# A helical minibinder and its interface with a PemK-like protein

The starting design is a 67-residue minibinder with three helices, modelled with its third helix lying against a PemK-like protein from Helicobacter cetorum. All structures and binding effects here are computed predictions, so experiments might show something different.

Target sequence: MHTIQEKFPKEQGQIWMVELGNSNCKGHEQRGSRPFYIISCNTYNEKSKTYIGFFMSTSPKKEQNIFACQVKGIEGHVNVSQIRTLDDERFIKYVGKSSKEELRKILKCFKENILKVDF

Starting binder sequence: DFFDEFFEVLAEADGNFDRRTKRRLKRLIRRRIRELRREARRTGPEAEVEEQIINAEILYIIVAMAQ

Predicted structure:
Amino acid sequence: MHTIQEKFPKEQGQIWMVELGNSNCKGHEQRGSRPFYIISCNTYNEKSKTYIGFFMSTSPKKEQNIFACQVKGIEGHVNVSQIRTLDDERFIKYVGKSSKEELRKILKCFKENILKVDF
Amino acid sequence: DFFDEFFEVLAEADGNFDRRTKRRLKRLIRRRIRELRREARRTGPEAEVEEQIINAEILYIIVAMAQ
């Protein structure tokens, strides 16, 4: 079965609606589409044929938590605690793109609160 | 080429991020970041060098979080 995908190139800093598979869901909590922020660079994406990034959430309860990073003009927030690797087939519809400054802030949030590594 | 070295290491491990492979990739990435930072100090900040540093940092994150 074919999932209809937009032909728009997938690049670092973009937000896409992605389709989650039901075989990976224990407890069946989230099976639909979710917005996903791509952090992996274009060269990595091309060579690996996968995309790494963070899910986004529109939940109002934790909008200012330390793991949440907003992207101007996009509803919701990037949740840096929800990192995933997704295949190209999961990407359905382009939503938008962050600035490079927002990419830096999202990476800083992840480095400081999740990984805690100084390079 | 840095990406060629990165994917060569990963290919030797059949795409598996086992502990040894993660250690090798982290070392490779840290070396690359240090080289780029030295270049930025000598020549001043340039958009291309800054972008390369950011992408190397992202690769480190990917390796550190891989299972």

On helix 3, the binder's I58, I61, I62 and M65 cover a largely hydrophobic patch that includes target I39, I52, I83, L107, F110 and L115. Around them, binder N55 hydrogen-bonds to target Q12, while binder E51 and E57 form salt bridges with target K100 and K111, respectively. Helix 1 sets F3, F6 and F7 against the region around target Y44, and helix 2 reaches the target's last residue, F119.

Each mutant is made from, and compared with, the best design so far, called the template. Residues belong to the binder unless marked as the target's.

## Helix 3 and its flanks

If N16R/R37Q/I54L/E57V were made, would you call the result a stronger or weaker binder?

Prediction: Neither; it is comparable, and the template stays. L54 extends from target R104 to L103 and L107, but V57 gives up the salt bridge to target K111, and Q37 loses the hydrogen bond to the backbone of target F119. Loop position 16 makes no lasting contact either way. Added hydrophobic contact may offset the polar losses.

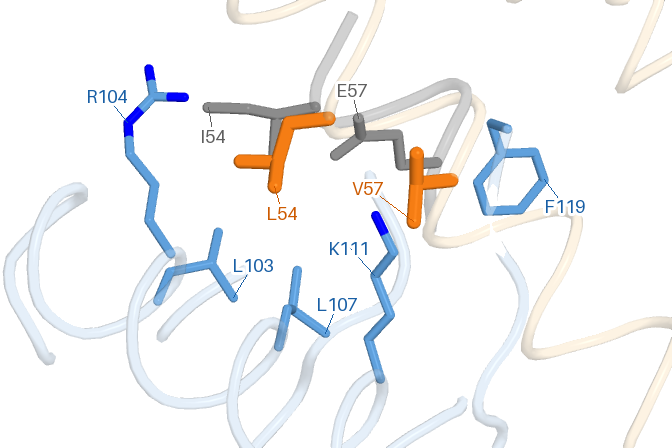
I54L and E57V beside target L103, R104, L107, K111 and F119, with old side chains gray, new ones orange and target residues blue. Here and below, any dashes link polar atoms that lie close in one sampled model; some don't hold up in repeat predictions, and the text doesn't count them.

Judge the F7N/R30L/E51W mutant: does binding to the target drop?

Prediction: Yes, it drops, and the mutant cannot be placed reliably. In the template, F7 lies against target Y44, K47 and S48, R30 grazes the target's tail, and E51 pairs with target K100. Losing the aromatic ring or the charge pair could be responsible.

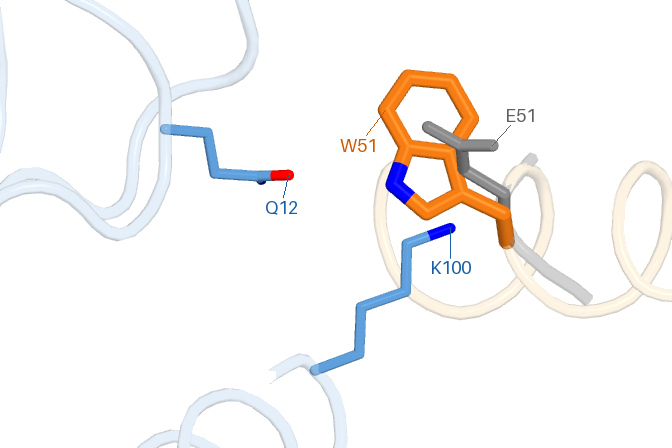
E51W near target Q12 and K100, with the mutant overlaid on the template's pose.

If we make N55L/I61L/I62Y, do we lose affinity?

Prediction: No, affinity is about the same, and the template is unchanged. The binder shifts, with L55 trading the hydrogen bond to target Q12 for contact with target I39 and L107. L61 only brushes target F110 and L115, and Y62 leaves target S40, Y44 and I52 for T85. R37 gains a salt bridge to target D118 but nears the like charge of target K111, while F6, I33 and I54 lose contacts. These changes seem to balance.

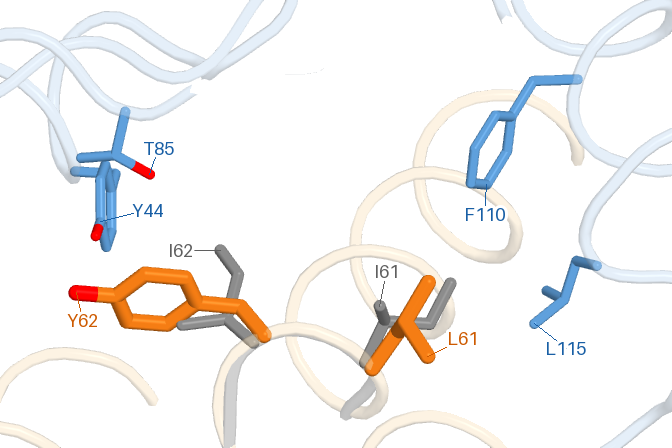
I62Y and I61L with target Y44, T85, F110 and L115, the old binder overlaid on the new pose.

Would A47N make a stronger or weaker binder?

Prediction: Neither; it is comparable and is not adopted here. Neither side chain at this helix 3 position holds a contact with the target. Elsewhere, I61 gains target L107, while F6 loses target Y44 and F7 loses target S48.

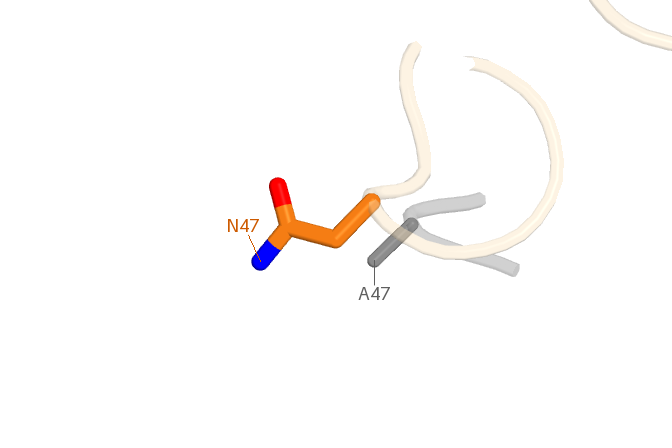
A47N, with no target residue near enough to draw.

Consider F6L/F7Y/I54K/I58R: does binding drop?

Prediction: Yes, it falls, leaving no dependable pose. F6 and F7 had rested on target Y44, I54 on target R104, and I58 on target I39 and L107. Arginine at 58 would bring a charge into a hydrophobic patch, and lysine at 54 would face a positive residue. Either is a plausible cost, though the helix 1 changes may contribute.

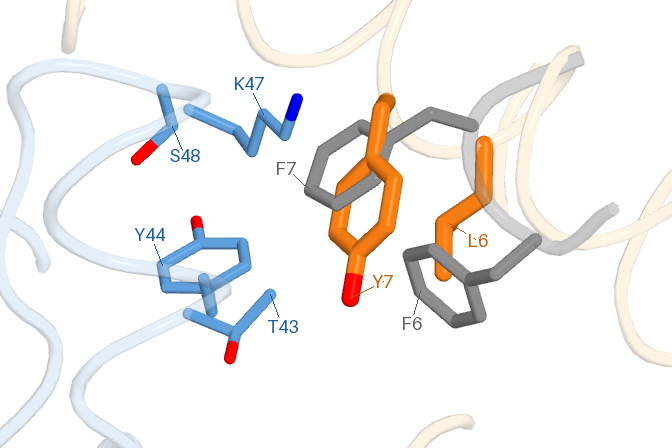
F7Y and F6L beside target T43, Y44, K47 and S48.

Do we lose affinity by making F6Y/R37Q/A47N?

Prediction: No, we gain it, and this mutant becomes the template. Y6 touches target Y44 more lightly than F6 did, Q37 loses the backbone hydrogen bond to target F119, and N47 just reaches target R104. Y60 and A64 also lose target L115, and I62 loses target S40. These mostly thinner contacts do not explain the gain. A47N alone was neutral, and no single substitution can take the credit.

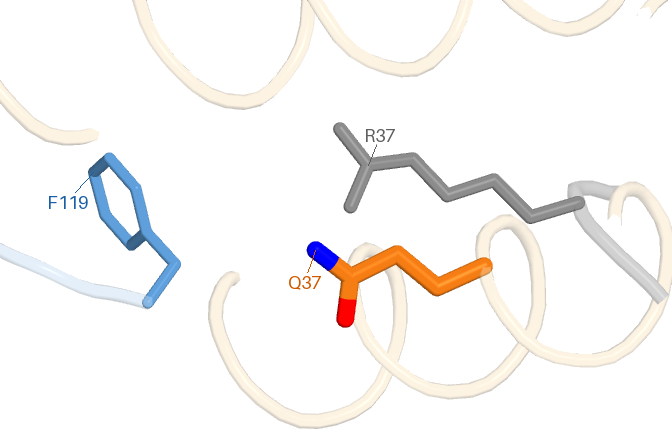
R37Q beside target F119.

## The central face of helix 3

If I54L were made on this template, would binding be stronger or weaker?

Prediction: Neither; it is much as before, so I54 stays. Isoleucine only skims target L107, whereas leucine settles against it. The side chains are alike in size and hydrophobicity, and the closer fit appears to add little.

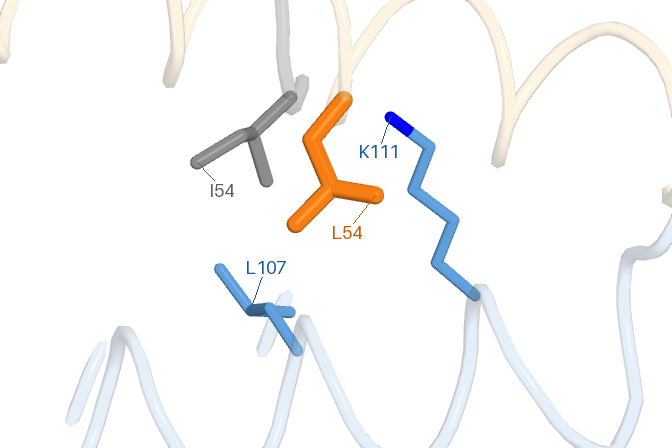
I54L near target L107 and K111.

Judge I33L/I54M/E57K: does binding to the target drop?

Prediction: Yes, it drops sharply, and the pose is uncertain. I33L and I54M keep hydrophobic side chains at positions that faced target F119 and L107. E57K, however, turns the salt-bridge partner of target K111 into a like charge. Repulsion is a reasonable suspect, since an earlier mutant tolerated uncharged valine here, but the substitution is not isolated.

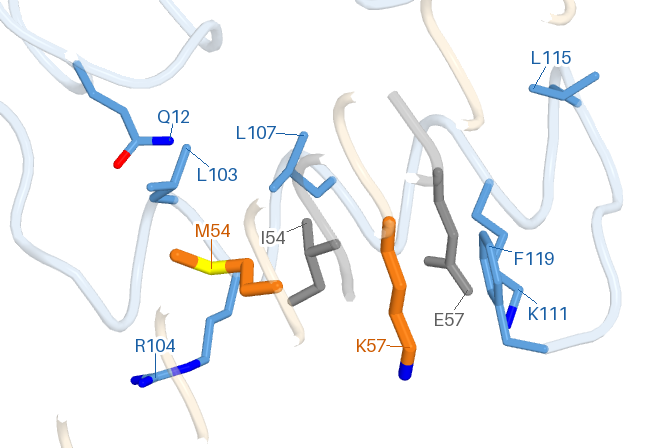
I54M and E57K among target Q12, L103, R104, L107, K111, L115 and F119.

If we make E51D/I58V/I61A/I62G, do we lose affinity?

Prediction: No, we gain a great deal, and all four substitutions enter the template. D51 keeps the salt bridge to target K100 and adds one to target R104. V58 retains target I39 and L107 while also reaching S40 and I52. A61 still meets target F110 and L115, G62 only grazes target I52, and Y6 settles onto target Y44. Every new side chain is smaller, which may let helix 3 sit closer, although their separate contributions are unknown.

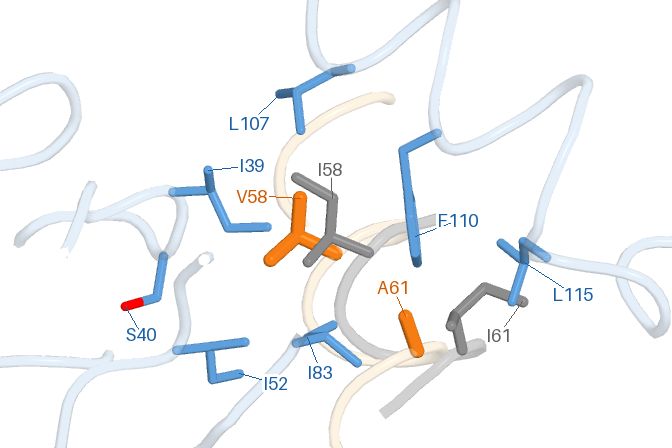
I58V and I61A with target I39, S40, I52, I83, L107, F110 and L115.

Would you call Y6I/F7Y/R30Y/V58Q a stronger or weaker binder?

Prediction: Much weaker, with no trustworthy placement. The template has Y6 and F7 against target Y44, R30 against target F119, and V58 among target I39, S40, I52 and L107. A longer, polar glutamine probably suits that mostly hydrophobic site poorly, and altering both helix 1 rings may add to the cost.

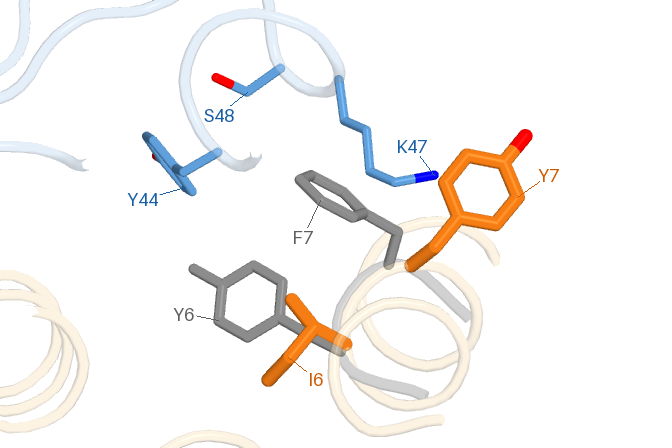
F7Y and Y6I near target Y44, K47 and S48, with the mutant overlaid on the template's pose.

Take N55Y alone: does binding drop?

Prediction: Yes, steeply, and no reliable pose emerges. N55 hydrogen-bonds to target Q12 and lies against target C41. Leucine was tolerated here in an earlier mutant with a shifted pose, so the bulk of tyrosine may matter more than any loss of the hydrogen bond.

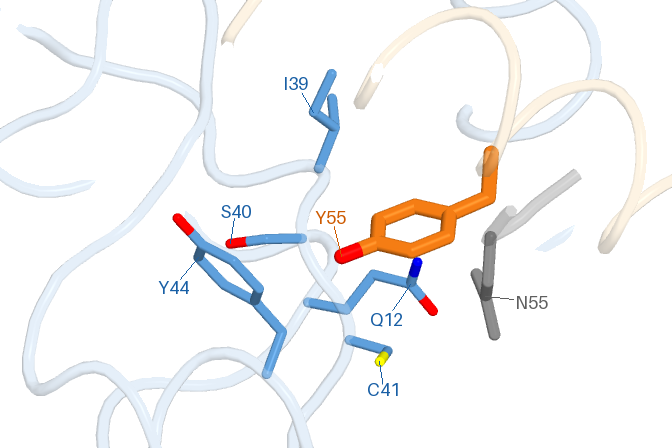
N55Y with target Q12, I39, S40, C41 and Y44.

Does making M65I cost us affinity?

Prediction: No, affinity rises, and I65 joins the template. Methionine contacts I83 on a target strand, and isoleucine keeps that contact while adding target R84. Its compact, branched side chain may fit the strand better and has less flexibility to lose on binding.

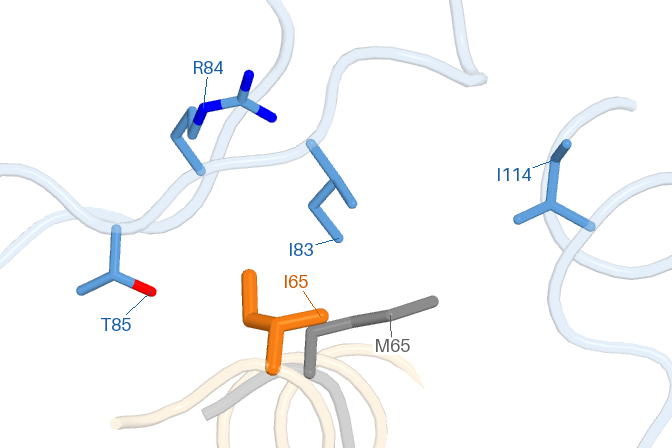
M65I beside target I83, R84, T85 and I114.

If N55D were made, would the binder be stronger or weaker?

Prediction: Neither; it is comparable, and N55 is retained. Aspartate preserves both the hydrogen bond to target Q12 and the contact with target C41. Its shape is close to asparagine's, suggesting that size matters more than charge here.

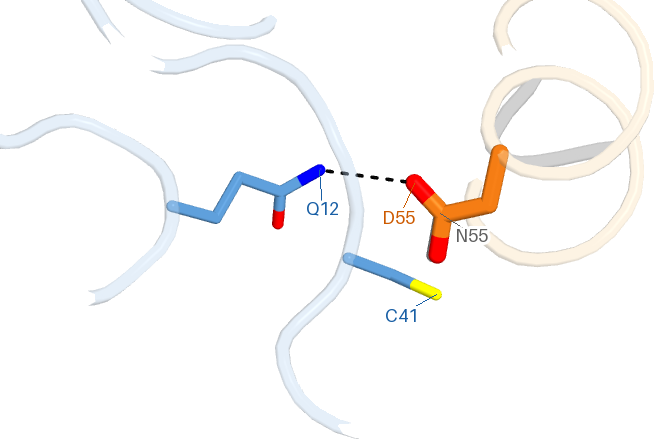
N55D beside target Q12 and C41.

## The target's tail and the interface rim

Judge R30V/E57A/A61T/I65R: does binding drop?

Prediction: Yes, it drops a long way. V30 still touches target F119, but A57 loses that residue and the salt bridge to target K111, keeping only a faint touch on target L115. T61 keeps target F110 and adds I83, bringing a polar group to a hydrophobic surface. R65 hydrogen-bonds to the backbone of target I83 but sits near the positive target R84. The electrostatic costs may outweigh the new contacts.

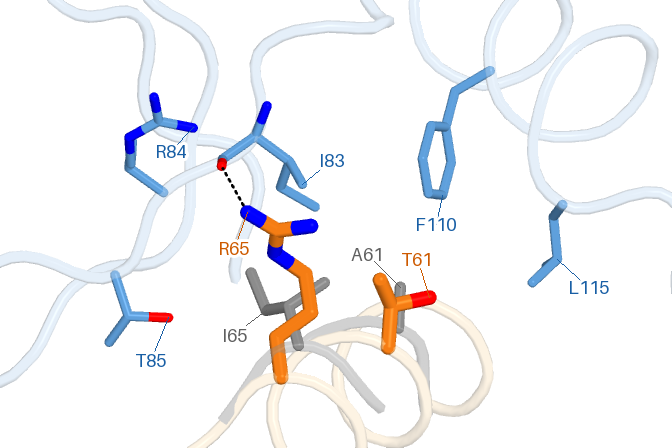
I65R and A61T with target I83, R84, T85, F110 and L115.

If we make I54W/E57I/L59W/Y60I, do we lose affinity?

Prediction: Yes, affinity falls greatly, and the binder's position is unresolved. I54 and L59 had met target L107 and Y44, where two tryptophans may be too bulky. The mutant also removes the charge that paired with target K111 and the Y60 ring that lay on target F119, so several causes are possible.

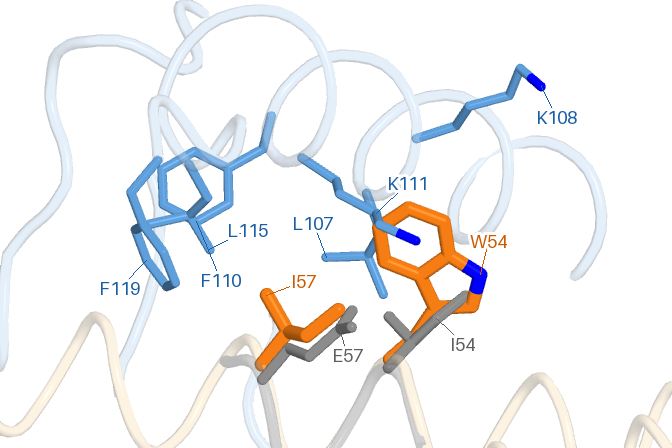
E57I and I54W among target L107, K108, F110, K111, L115 and F119.

Would E39L give a stronger or weaker binder?

Prediction: Neither; binding is similar, and the template keeps E39. This helix 2 position has no sustained target contact as glutamate or leucine, which probably explains why removing its charge matters little.

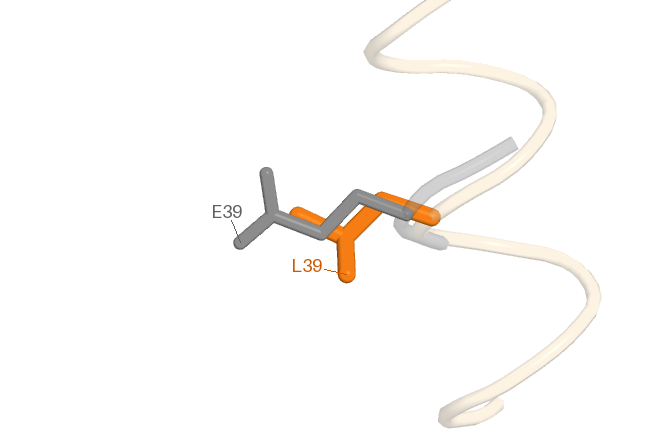
E39L, with no target residue close enough to show.

Consider Y6T/F7D/E57Y: does binding to the target drop?

Prediction: Yes, heavily, with no convincing pose. Small polar side chains replace the Y6 and F7 rings that lay on target Y44, and tyrosine cannot reproduce the salt bridge from E57 to target K111. Disturbing both flanks together may account for the loss.

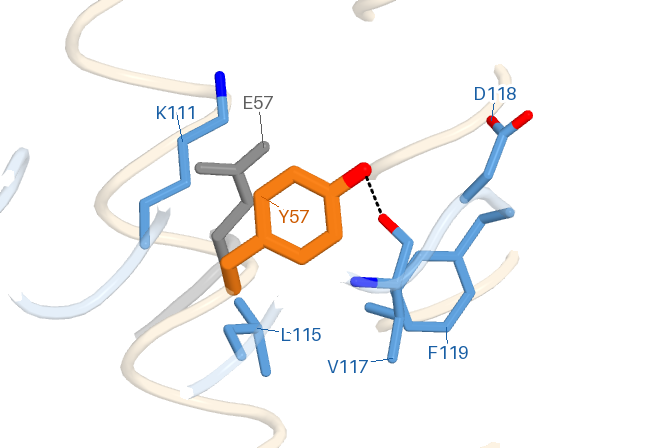
E57Y near target K111, L115, V117, D118 and F119.

Do we lose affinity with F3R/F7W/I33M/Q37F?

Prediction: Yes, a great deal, and the mutant has no well-defined placement. F3 had covered target C41, T43, Y44 and K47, with F7 alongside. Arginine may cover that surface poorly, and tryptophan may crowd it. I33 had rested on target F119 and Q37 had grazed it, so the helix 2 changes could also contribute.

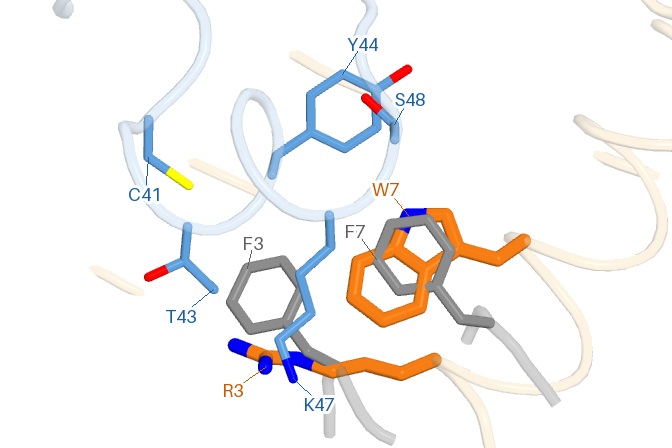
F7W and F3R beside target C41, T43, Y44, K47 and S48.

## The whole interface

The best design carries F6Y/R37Q/A47N, E51D/I58V/I61A/I62G and M65I. It is predicted to bind far better than the starting design, and its interface is modelled with confidence.

Final binder sequence: DFFDEYFEVLAEADGNFDRRTKRRLKRLIRRRIRELQREARRTGPENEVEDQIINAEVLYAGVAIAQ

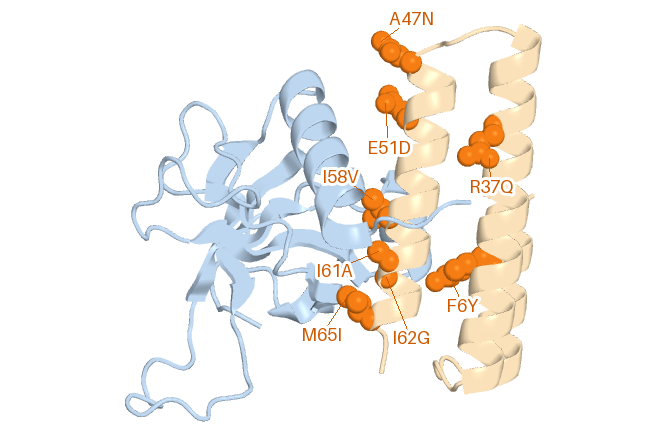
The final complex, with the target pale blue, the binder pale orange and side chains that differ from the start as orange spheres.

The predictions favor a compact, nonpolar face on helix 3. V58 meets target I39, S40 and I52, A61 meets target F110, and glycine occupies position 62, though these were only tested together with D51. The clearest single gain is isoleucine at 65, against target I83 and R84. Medium-sized hydrophobic residues at 54 and 59 cover target L107 and Y44.

Around that face, the favored design has acidic residues at 51 and 57, opposite target R104 and K111, although one mutant tolerated losing the latter pair. Asparagine or aspartate suits position 55, beside target Q12. Aromatic F3, Y6 and F7 gather around target Y44, while R30, I33 and Y60 meet target F119.

The predictions argue most directly against a bulky ring at 55. With less certainty, because the substitutions came in groups, they also disfavor long polar or charged side chains at 58, positive charges at 54, 57 or 65, tryptophans at 54 and 59, and replacing F7.